Which part of the target does the binder cover? It covers a largely helical face with greasy side chains at its center, an acidic residue toward one side, and small polar residues toward the other. Loops, including a stretch near the start of the chain, border this face. The target is the acyl carrier protein of an actinorhodin polyketide synthase from Catellatospora, a small protein that carries the growing chain during polyketide synthesis.

Target sequence: MSTMSEFTIEDVRRVLRDVAGASSVDLDGDISQTSFADLGYDSLALLETTARLQRDLSIKLPDDAVLAIRTPAQLIDLVGTARSVRS

What sits on that surface? The binder is a nanobody, a single antibody domain that makes contact mainly through three loops, CDR1, CDR2 and CDR3. Its residues are numbered straight along the chain, not by an antibody scheme.

Starting binder sequence: QVQLVESGGGLVQAGGSLRLSCAASGFTSRIRAMGWYRQAPGKEREFVAAIIRSIGVTYYADSVKGRFTISRDNAKNTVYLQMNSLKPEDTAVYYCAVRSGRGTSSAREFDYWGQGTQVTVSS

Predicted starting complex, target first:
């Protein structure tokens, strides 16, 4: 069995917009290597983001994952791997 | 030419330990994650452990948590699986796996697989 959909940078944009609601940060460009701090997202916002993703995608993320990720590209790797190994 | 070469398999008594290694070479795309799957005869291949290359976060199947430890050496593109407290039900061919590709736009399933190394745990 294989997963038909990918988790993408557009999915990251969607959840980040939902969490903060902020319009002052340009999320439409190439944000994949921009730190969350530089995008205006602090650790509380990242906790909310990862909690939403765990619920919406029915995945578990490692407890220390929020402390490890700094960029959208790393979040994509984290989520993508969690989906690849979900039993 | 992409290669994944497993080593370290063998025969061990229950309660024993083995350490598997997998060296990756020939990748032109980034390696995003490395991991281990296993397949016993007549069964589907099942997930064992994975590690994200860039940040070192690890994932384990519930059946191996606390007994197996995955680690990496990024300079050598090598992943290791330390298997302790082995049980007869751990007997399987163990496969190294890599998730590769561009990291900026998507995540994908594991897309490269090794030939496998046999682990046999006798009671």
């Amino acid at each position: 069995m294989s997963t038909m959909s990918e988790f993408t940078i557009e999915d990251v944009r969607r959840v980040l917009r939902d969490v903060a609601g902020a319009s002052s940060v340009d999320l439409d460009g190439d944000i994949s290597q921009t730190s969350f701090a530089d995008l205006g997202y602090d650790s509380l916002a990242l906790l909310e983001t990862t909690a939403r993703l765990q619920r919406d995608l029915s995945i578990k993320l490692p407890d220390d994952a929020v402390l490890a990720i700094r960029t959208p590209a790393q979040l994509i790797d984290l989520v993508g791997t969690a989906r690849s190994v979900r039993s | 030419q992409v290669q994944l070469v497993e080593s370290g398999g063998g025969l061990v008594q229950a309660g024993g330990s083995l350490r598997l290694s997998c060296a990756a070479s020939g990748f032109t795309s980034r390696i995003r994650a490395m991991g281990w799957y296993r397949q016993a005869p007549g069964k589907e291949r099942e997930f064992v452990a994975a590690i994200i290359r860039s940040i070192g976060v690890t994932y384990y199947a519930d059946s191996v948590k606390g007994r197996f430890t995955i680690s990496r050496d990024n300079a050598k593109n090598t992943v290791y699986l330390q298997m302790n407290s082995l049980k007869p039900e751990d007997t399987a061919v163990y496969y190294c796996a890599v998730r590769s590709g561009r990291g900026t736009s998507s995540a994908r399933e594991f897309d490269y697989w090794g030939q496998g190394t046999q682990v046999t745990v006798s009671s």

How does the starting binder hold on? In CDR1, Arg32 forms a salt bridge with target Asp77. In CDR2, Ile52, Ile55, Val57 and Tyr59 cover a greasy patch that includes target Pro62, Ala68, Leu78 and Val85. In CDR3, Arg99 hydrogen-bonds to target Thr81, Phe110 packs against target Ser84, and Ser105, Ser106 and Ala107 reach target residues Glu6 to Ile9.

How are changes judged? Structures and outcomes alike are computed, not measured: each shift in binding is read from how confident a structure prediction model is in the variant's interface. Each step tests one or two mutations on the current lead, which at first is the starting binder.

If A50G were made, would predicted binding to the target suffer? Yes, it would suffer, so the current lead stays as it is. Ala50, in CDR2, only lightly touches target Thr81 and Val85. With Gly50 the model no longer settles on a reliable placement. Glycine has no side chain, so the likely loss is a small piece of filling.

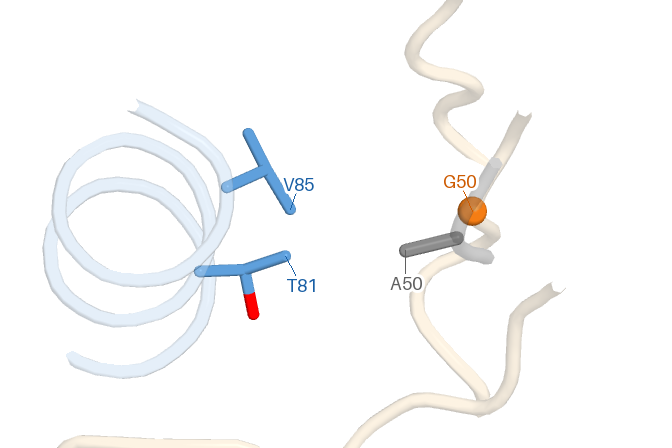
Close-up of A50G, with the old side chain gray, the new one orange, and target residues Thr81 and Val85 blue. In every panel, a dashed line is a polar contact in that particular model; the description keeps to bonds found in a majority of the models.

Is V57Y tolerated without loss of predicted affinity? No, a great deal is lost, and the current lead keeps Val57. This CDR2 valine packs against target Pro62 and Leu78. With Tyr57 the predicted placement becomes unreliable. Tyrosine is much larger and carries a polar group, so it probably suits this snug, greasy spot poorly.

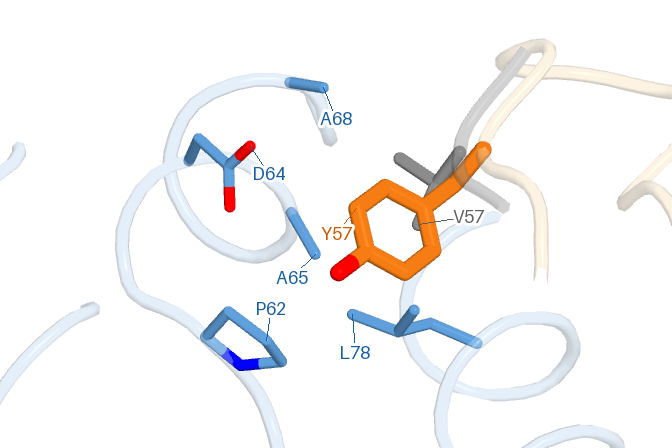
Close-up of V57Y, with target residues Pro62, Asp64, Ala65, Ala68 and Leu78.

Give a verdict on R99G: tighter, looser, or the same predicted binding? Looser, by a wide margin, so Arg99 stays in the current lead. Arg99, in CDR3, hydrogen-bonds to target Thr81. Gly99 has no side chain with which to make that bond, which may be why the model loses confidence in where the binder sits.

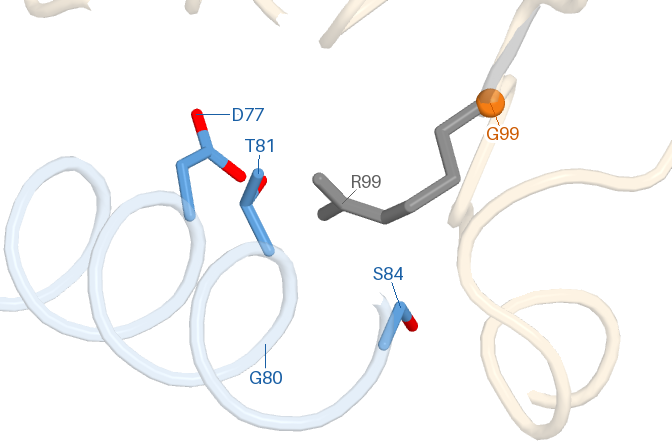
Close-up of R99G, with target residues Asp77, Gly80, Thr81 and Ser84.

Would you keep the A107G + E109D variant or drop it? Keep it; predicted binding improves, and both mutations enter the current lead. In CDR3, Ala107 gives up its backbone hydrogen bond with target Phe7 and its packing on Gly80, and Gly107 only grazes Met4. At the neighboring position, Glu109 grazes Met1, Ser2 and Ser84, while Asp109 grazes Ser84 alone. Elsewhere, the binder's Arg30 gains a salt bridge with target Asp77. That extra pairing of opposite charges may help, but the step cannot say which mutation deserves credit.

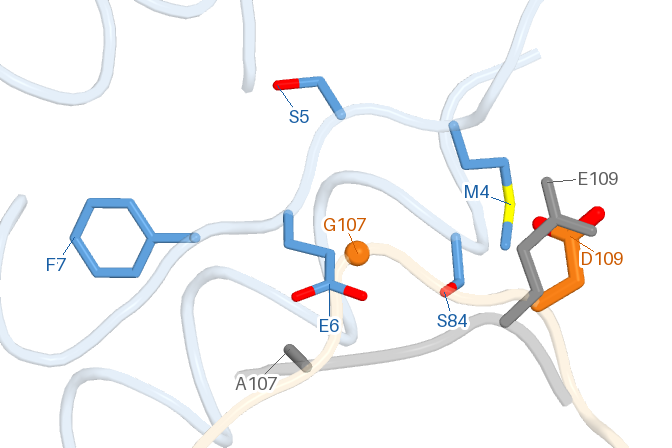
Close-up of A107G + E109D, the old binder laid onto the new pose, with target residues Met4, Ser5, Glu6, Phe7 and Ser84.

If A50M were made, would predicted binding to the target suffer? Yes, severely, and Ala50 remains in the current lead. The alanine still only brushes target Thr81 and Val85, and the model finds no dependable placement for the Met50 variant. Since glycine also fails here, the space probably suits a side chain of alanine's size, neither smaller nor much larger.

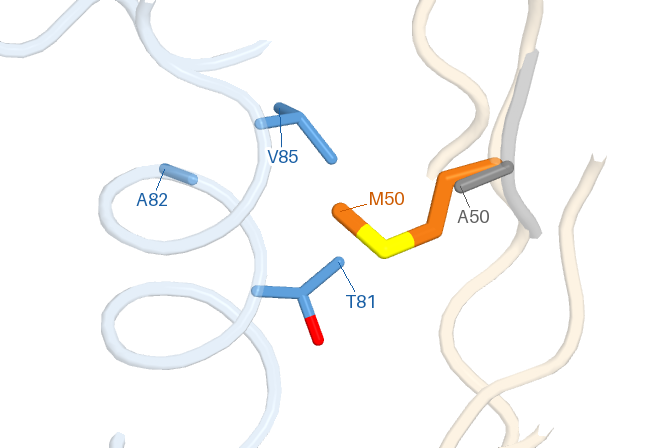
Close-up of A50M, the variant laid onto the earlier design's pose, with target residues Thr81, Ala82 and Val85.

Is R32Y + F110M tolerated without loss of predicted affinity? No, the loss is large, and neither mutation is carried forward. In CDR1, Arg32 packs on target Asp77 and forms a salt bridge with it. In CDR3, Phe110 packs on Ser84 and Val85. The double variant has no reliable placement. Tyr32 has no positive charge to pair with Asp77, a plausible part of the problem, but the two mutations cannot be separated.

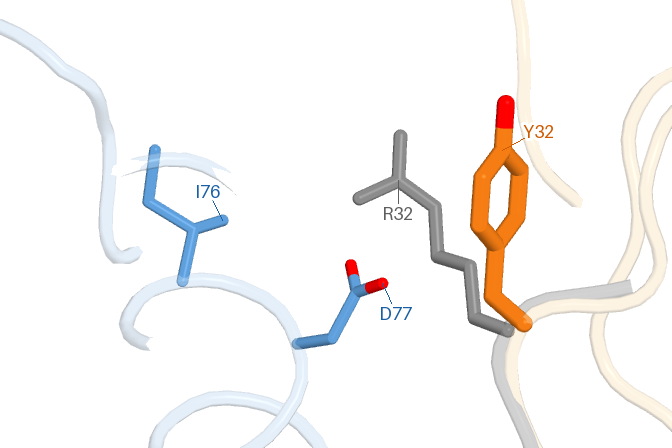
Close-up of R32Y, the variant laid onto the earlier design's pose, with target residues Ile76 and Asp77.

Give a verdict on S105I: tighter, looser, or the same predicted binding? Looser, so the current lead keeps Ser105. In the lead this CDR3 residue no longer has a lasting contact with the target, and Ile105 has none either. The contacts therefore don't explain the drop.

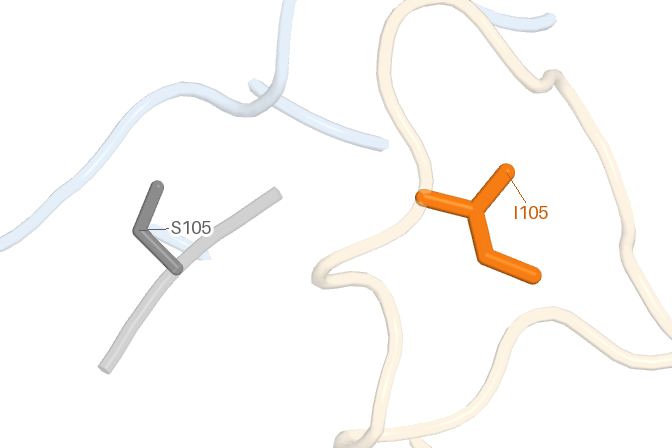
Close-up of S105I, the old binder laid onto the new pose, with no target residue close enough to be drawn.

Would you keep the I55G + S106K variant or drop it? Drop it; predicted binding suffers badly, and the current lead is unchanged. Ile55, in CDR2, packs on target Ala68 and Gln74, whereas Gly55 reaches nothing steadily. In CDR3, neither Ser106 nor Lys106 holds a lasting contact. The binder also shifts to a different pose. Losing the greasy isoleucine side chain is a likely contributor, though this pair cannot prove it.

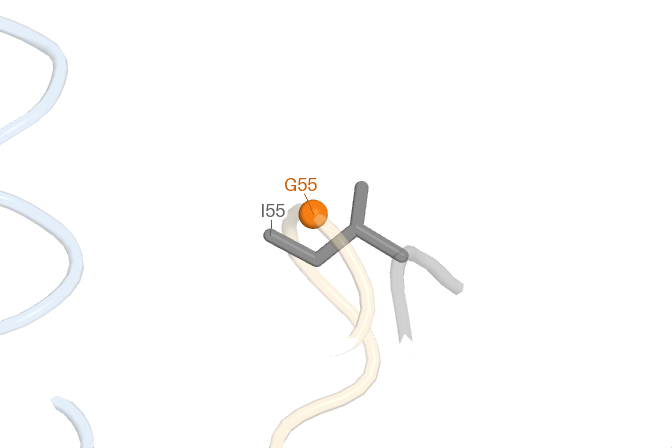
Close-up of I55G, the old binder laid onto the new pose, with no target residue close enough to be drawn.

If A33G were made, would predicted binding to the target suffer? Yes, heavily, so Ala33 stays. This CDR1 alanine packs on target Thr81, and with Gly33 the model can no longer place the binder with confidence. The missing methyl group may matter, although so large a drop seems more than one small contact would explain.

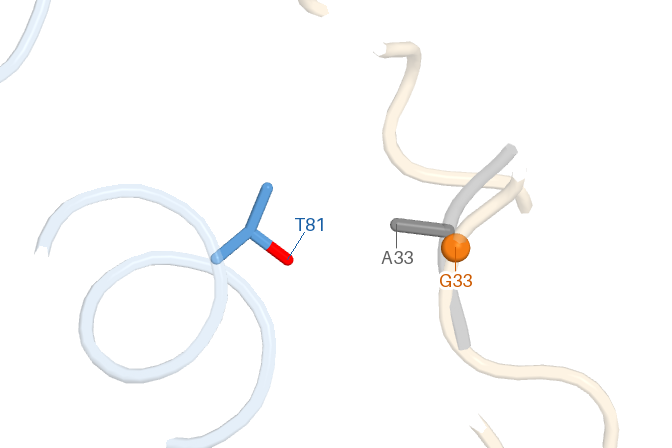
Close-up of A33G, with target residue Thr81.

Is Y59N + D109T tolerated without loss of predicted affinity? No, much is lost, and both original residues stay in the current lead. Tyr59, in CDR2, packs on target Pro62, Thr81, Ala82 and Val85 and hydrogen-bonds to the backbone of Leu78. Asp109, in CDR3, only skims Ser84. No trustworthy placement emerges for the variant. Asn59 is smaller and not aromatic, so it probably covers the greasy patch less well, but Thr109 changes at the same time.

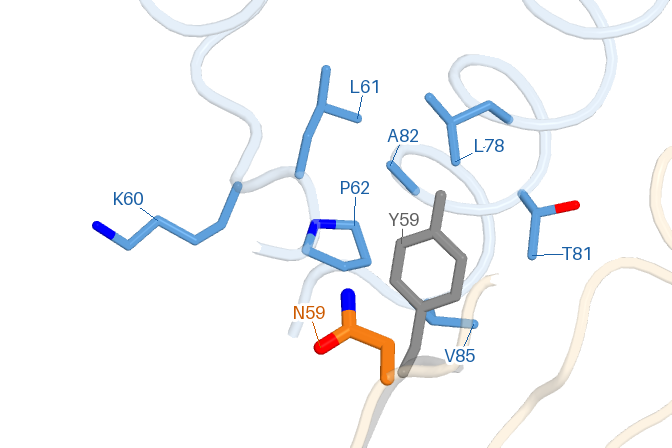
Close-up of Y59N, the variant laid onto the earlier design's pose, with target residues Lys60, Leu61, Pro62, Leu78, Thr81, Ala82 and Val85.

Give a verdict on S54A: tighter, looser, or the same predicted binding? Looser, and by a lot, so Ser54 remains. This CDR2 serine makes only glancing contact with target Gln74 and Asp77, yet the Ala54 variant has no reliable placement. Such slight contacts don't account for the size of the drop.

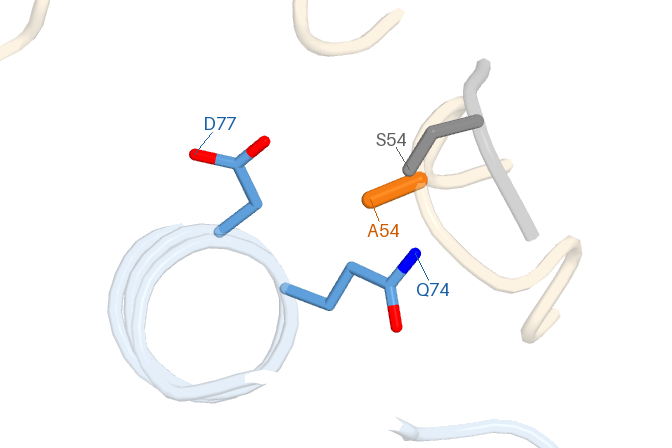
Close-up of S54A, the variant laid onto the earlier design's pose, with target residues Gln74 and Asp77.

Would you keep the Y59F variant or drop it? Keep it; predicted binding improves, and Phe59 joins the current lead. Tyr59's hydrogen bond to the backbone of target Leu78 disappears. Phe59 still packs on Pro62, Thr81, Ala82 and Val85, and now packs on Leu78 too. The likely reading is that a purely greasy ring suits this patch better than one with a polar hydroxyl.

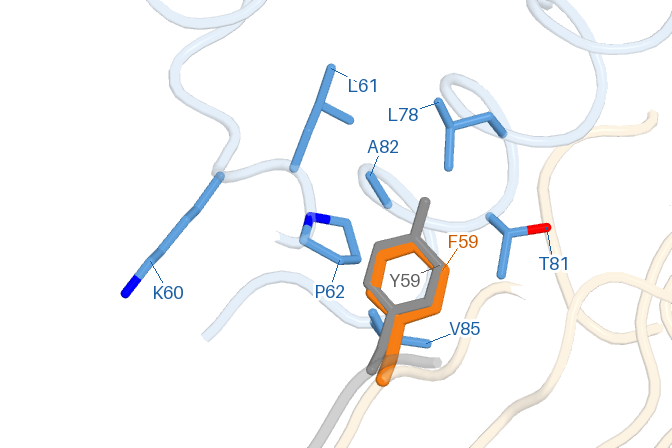
Close-up of Y59F, with target residues Lys60, Leu61, Pro62, Leu78, Thr81, Ala82 and Val85.

If R99E were made, would predicted binding to the target suffer? No, it would improve, and Glu99 enters the current lead. Arg99 hydrogen-bonds to target Thr81 and Ser84 and packs on Gly80 and Thr81. Glu99 keeps both hydrogen bonds but not the packing. Ala33, Ile55 and Phe59 each lose a contact as well, so the contacts don't explain the gain. They do suggest that hydrogen bonding matters more here than a positive charge.

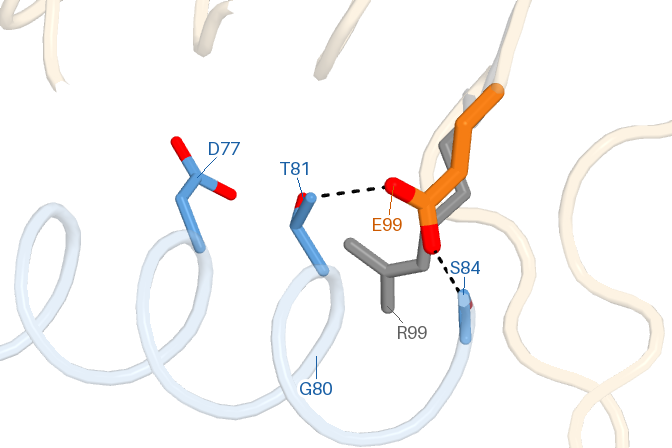
Close-up of R99E, with target residues Asp77, Gly80, Thr81 and Ser84.

Is D109N tolerated without loss of predicted affinity? Yes, predicted affinity is about the same, and with no gain the current lead keeps Asp109. In this lead Asp109 hydrogen-bonds to target Ser84 and packs on it, while Asn109 just grazes it. That contact probably contributes little.

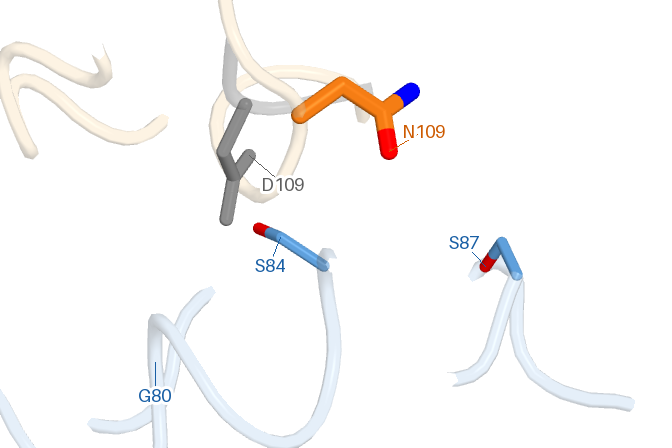
Close-up of D109N, with target residues Gly80, Ser84 and Ser87.

Give a verdict on I52T + D109S: tighter, looser, or the same predicted binding? Much looser, so neither mutation is kept. Ile52, in CDR2, packs on target Asp77, Leu78 and Thr81, but Thr52 holds only Thr81. Ser109 keeps the hydrogen bond and packing that Asp109 has with Ser84. Ala33 and Ile55 even gain contacts. Suspicion falls on the smaller, more polar Thr52, though the pair isn't separated.

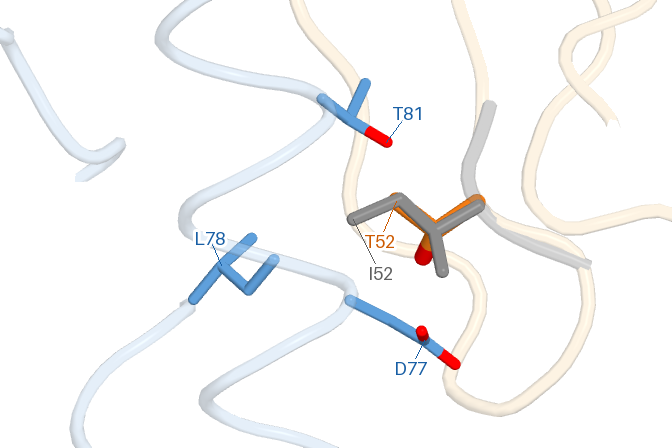
Close-up of I52T, with target residues Asp77, Leu78 and Thr81.

Would you keep the I55G variant or drop it? Drop it; predicted binding falls steeply, and Ile55 stays. Ile55 packs on target Gln74, and Gly55 touches nothing steadily. Phe59 regains Leu78, while Val57 loses Ala65. Here the mutation stands alone, so the drop is its own, probably because glycine offers no greasy surface.

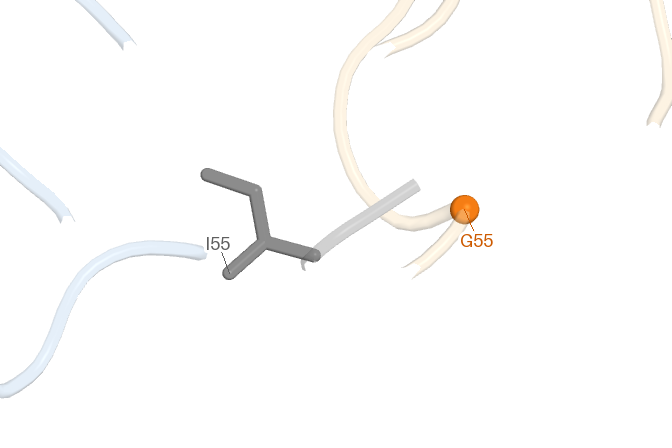
Close-up of I55G, the old binder laid onto the new pose, with no target residue close enough to be drawn.

Which design comes out best? It is the lead carrying Y59F, R99E, A107G and E109D, predicted to bind far better than the starting binder.

Best design sequence: QVQLVESGGGLVQAGGSLRLSCAASGFTSRIRAMGWYRQAPGKEREFVAAIIRSIGVTFYADSVKGRFTISRDNAKNTVYLQMNSLKPEDTAVYYCAVESGRGTSSGRDFDYWGQGTQVTVSS

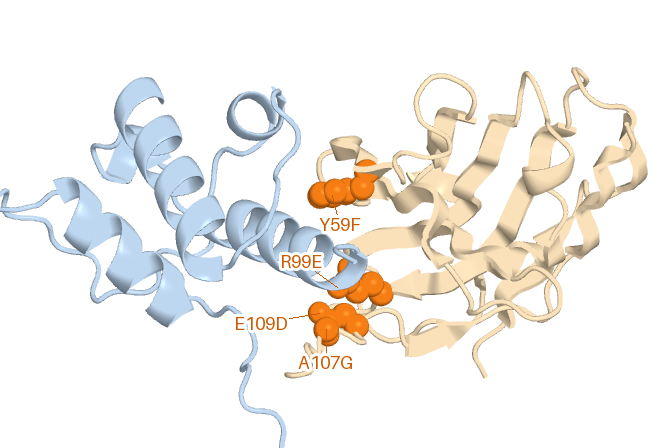
The whole final complex, with the target pale blue, the binder pale orange, and the side chains that differ from the start shown as orange spheres.

What does this target want from a binder? The predictions favor a greasy CDR2 surface: isoleucine at 55, valine rather than tyrosine at 57, and phenylalanine at 59. Isoleucine at 52 probably belongs with them, although its only test is a paired one.

Where does size matter most? Alanine is favored at 50, where both glycine and methionine fail, and at 33, where glycine fails. Serine at 54 also looks worth keeping, for reasons the contacts leave open.

Where do charge and polarity help? Position 99 favors a side chain that can hydrogen-bond to target Thr81 and Ser84: glutamate does better than arginine, and glycine fails. Arginines at 30 and 32 suit the acidic Asp77, but 30 is never varied and 32 changes only alongside Phe110, so Phe110's own value is also unsettled.

What is best avoided, and where is there freedom? The predictions disfavor glycine at 33, 50, 55 and 99, and isoleucine at 105. Position 109 accepts aspartate or asparagine about equally. The value of glycine at 107 remains tied to the change at 109 made with it.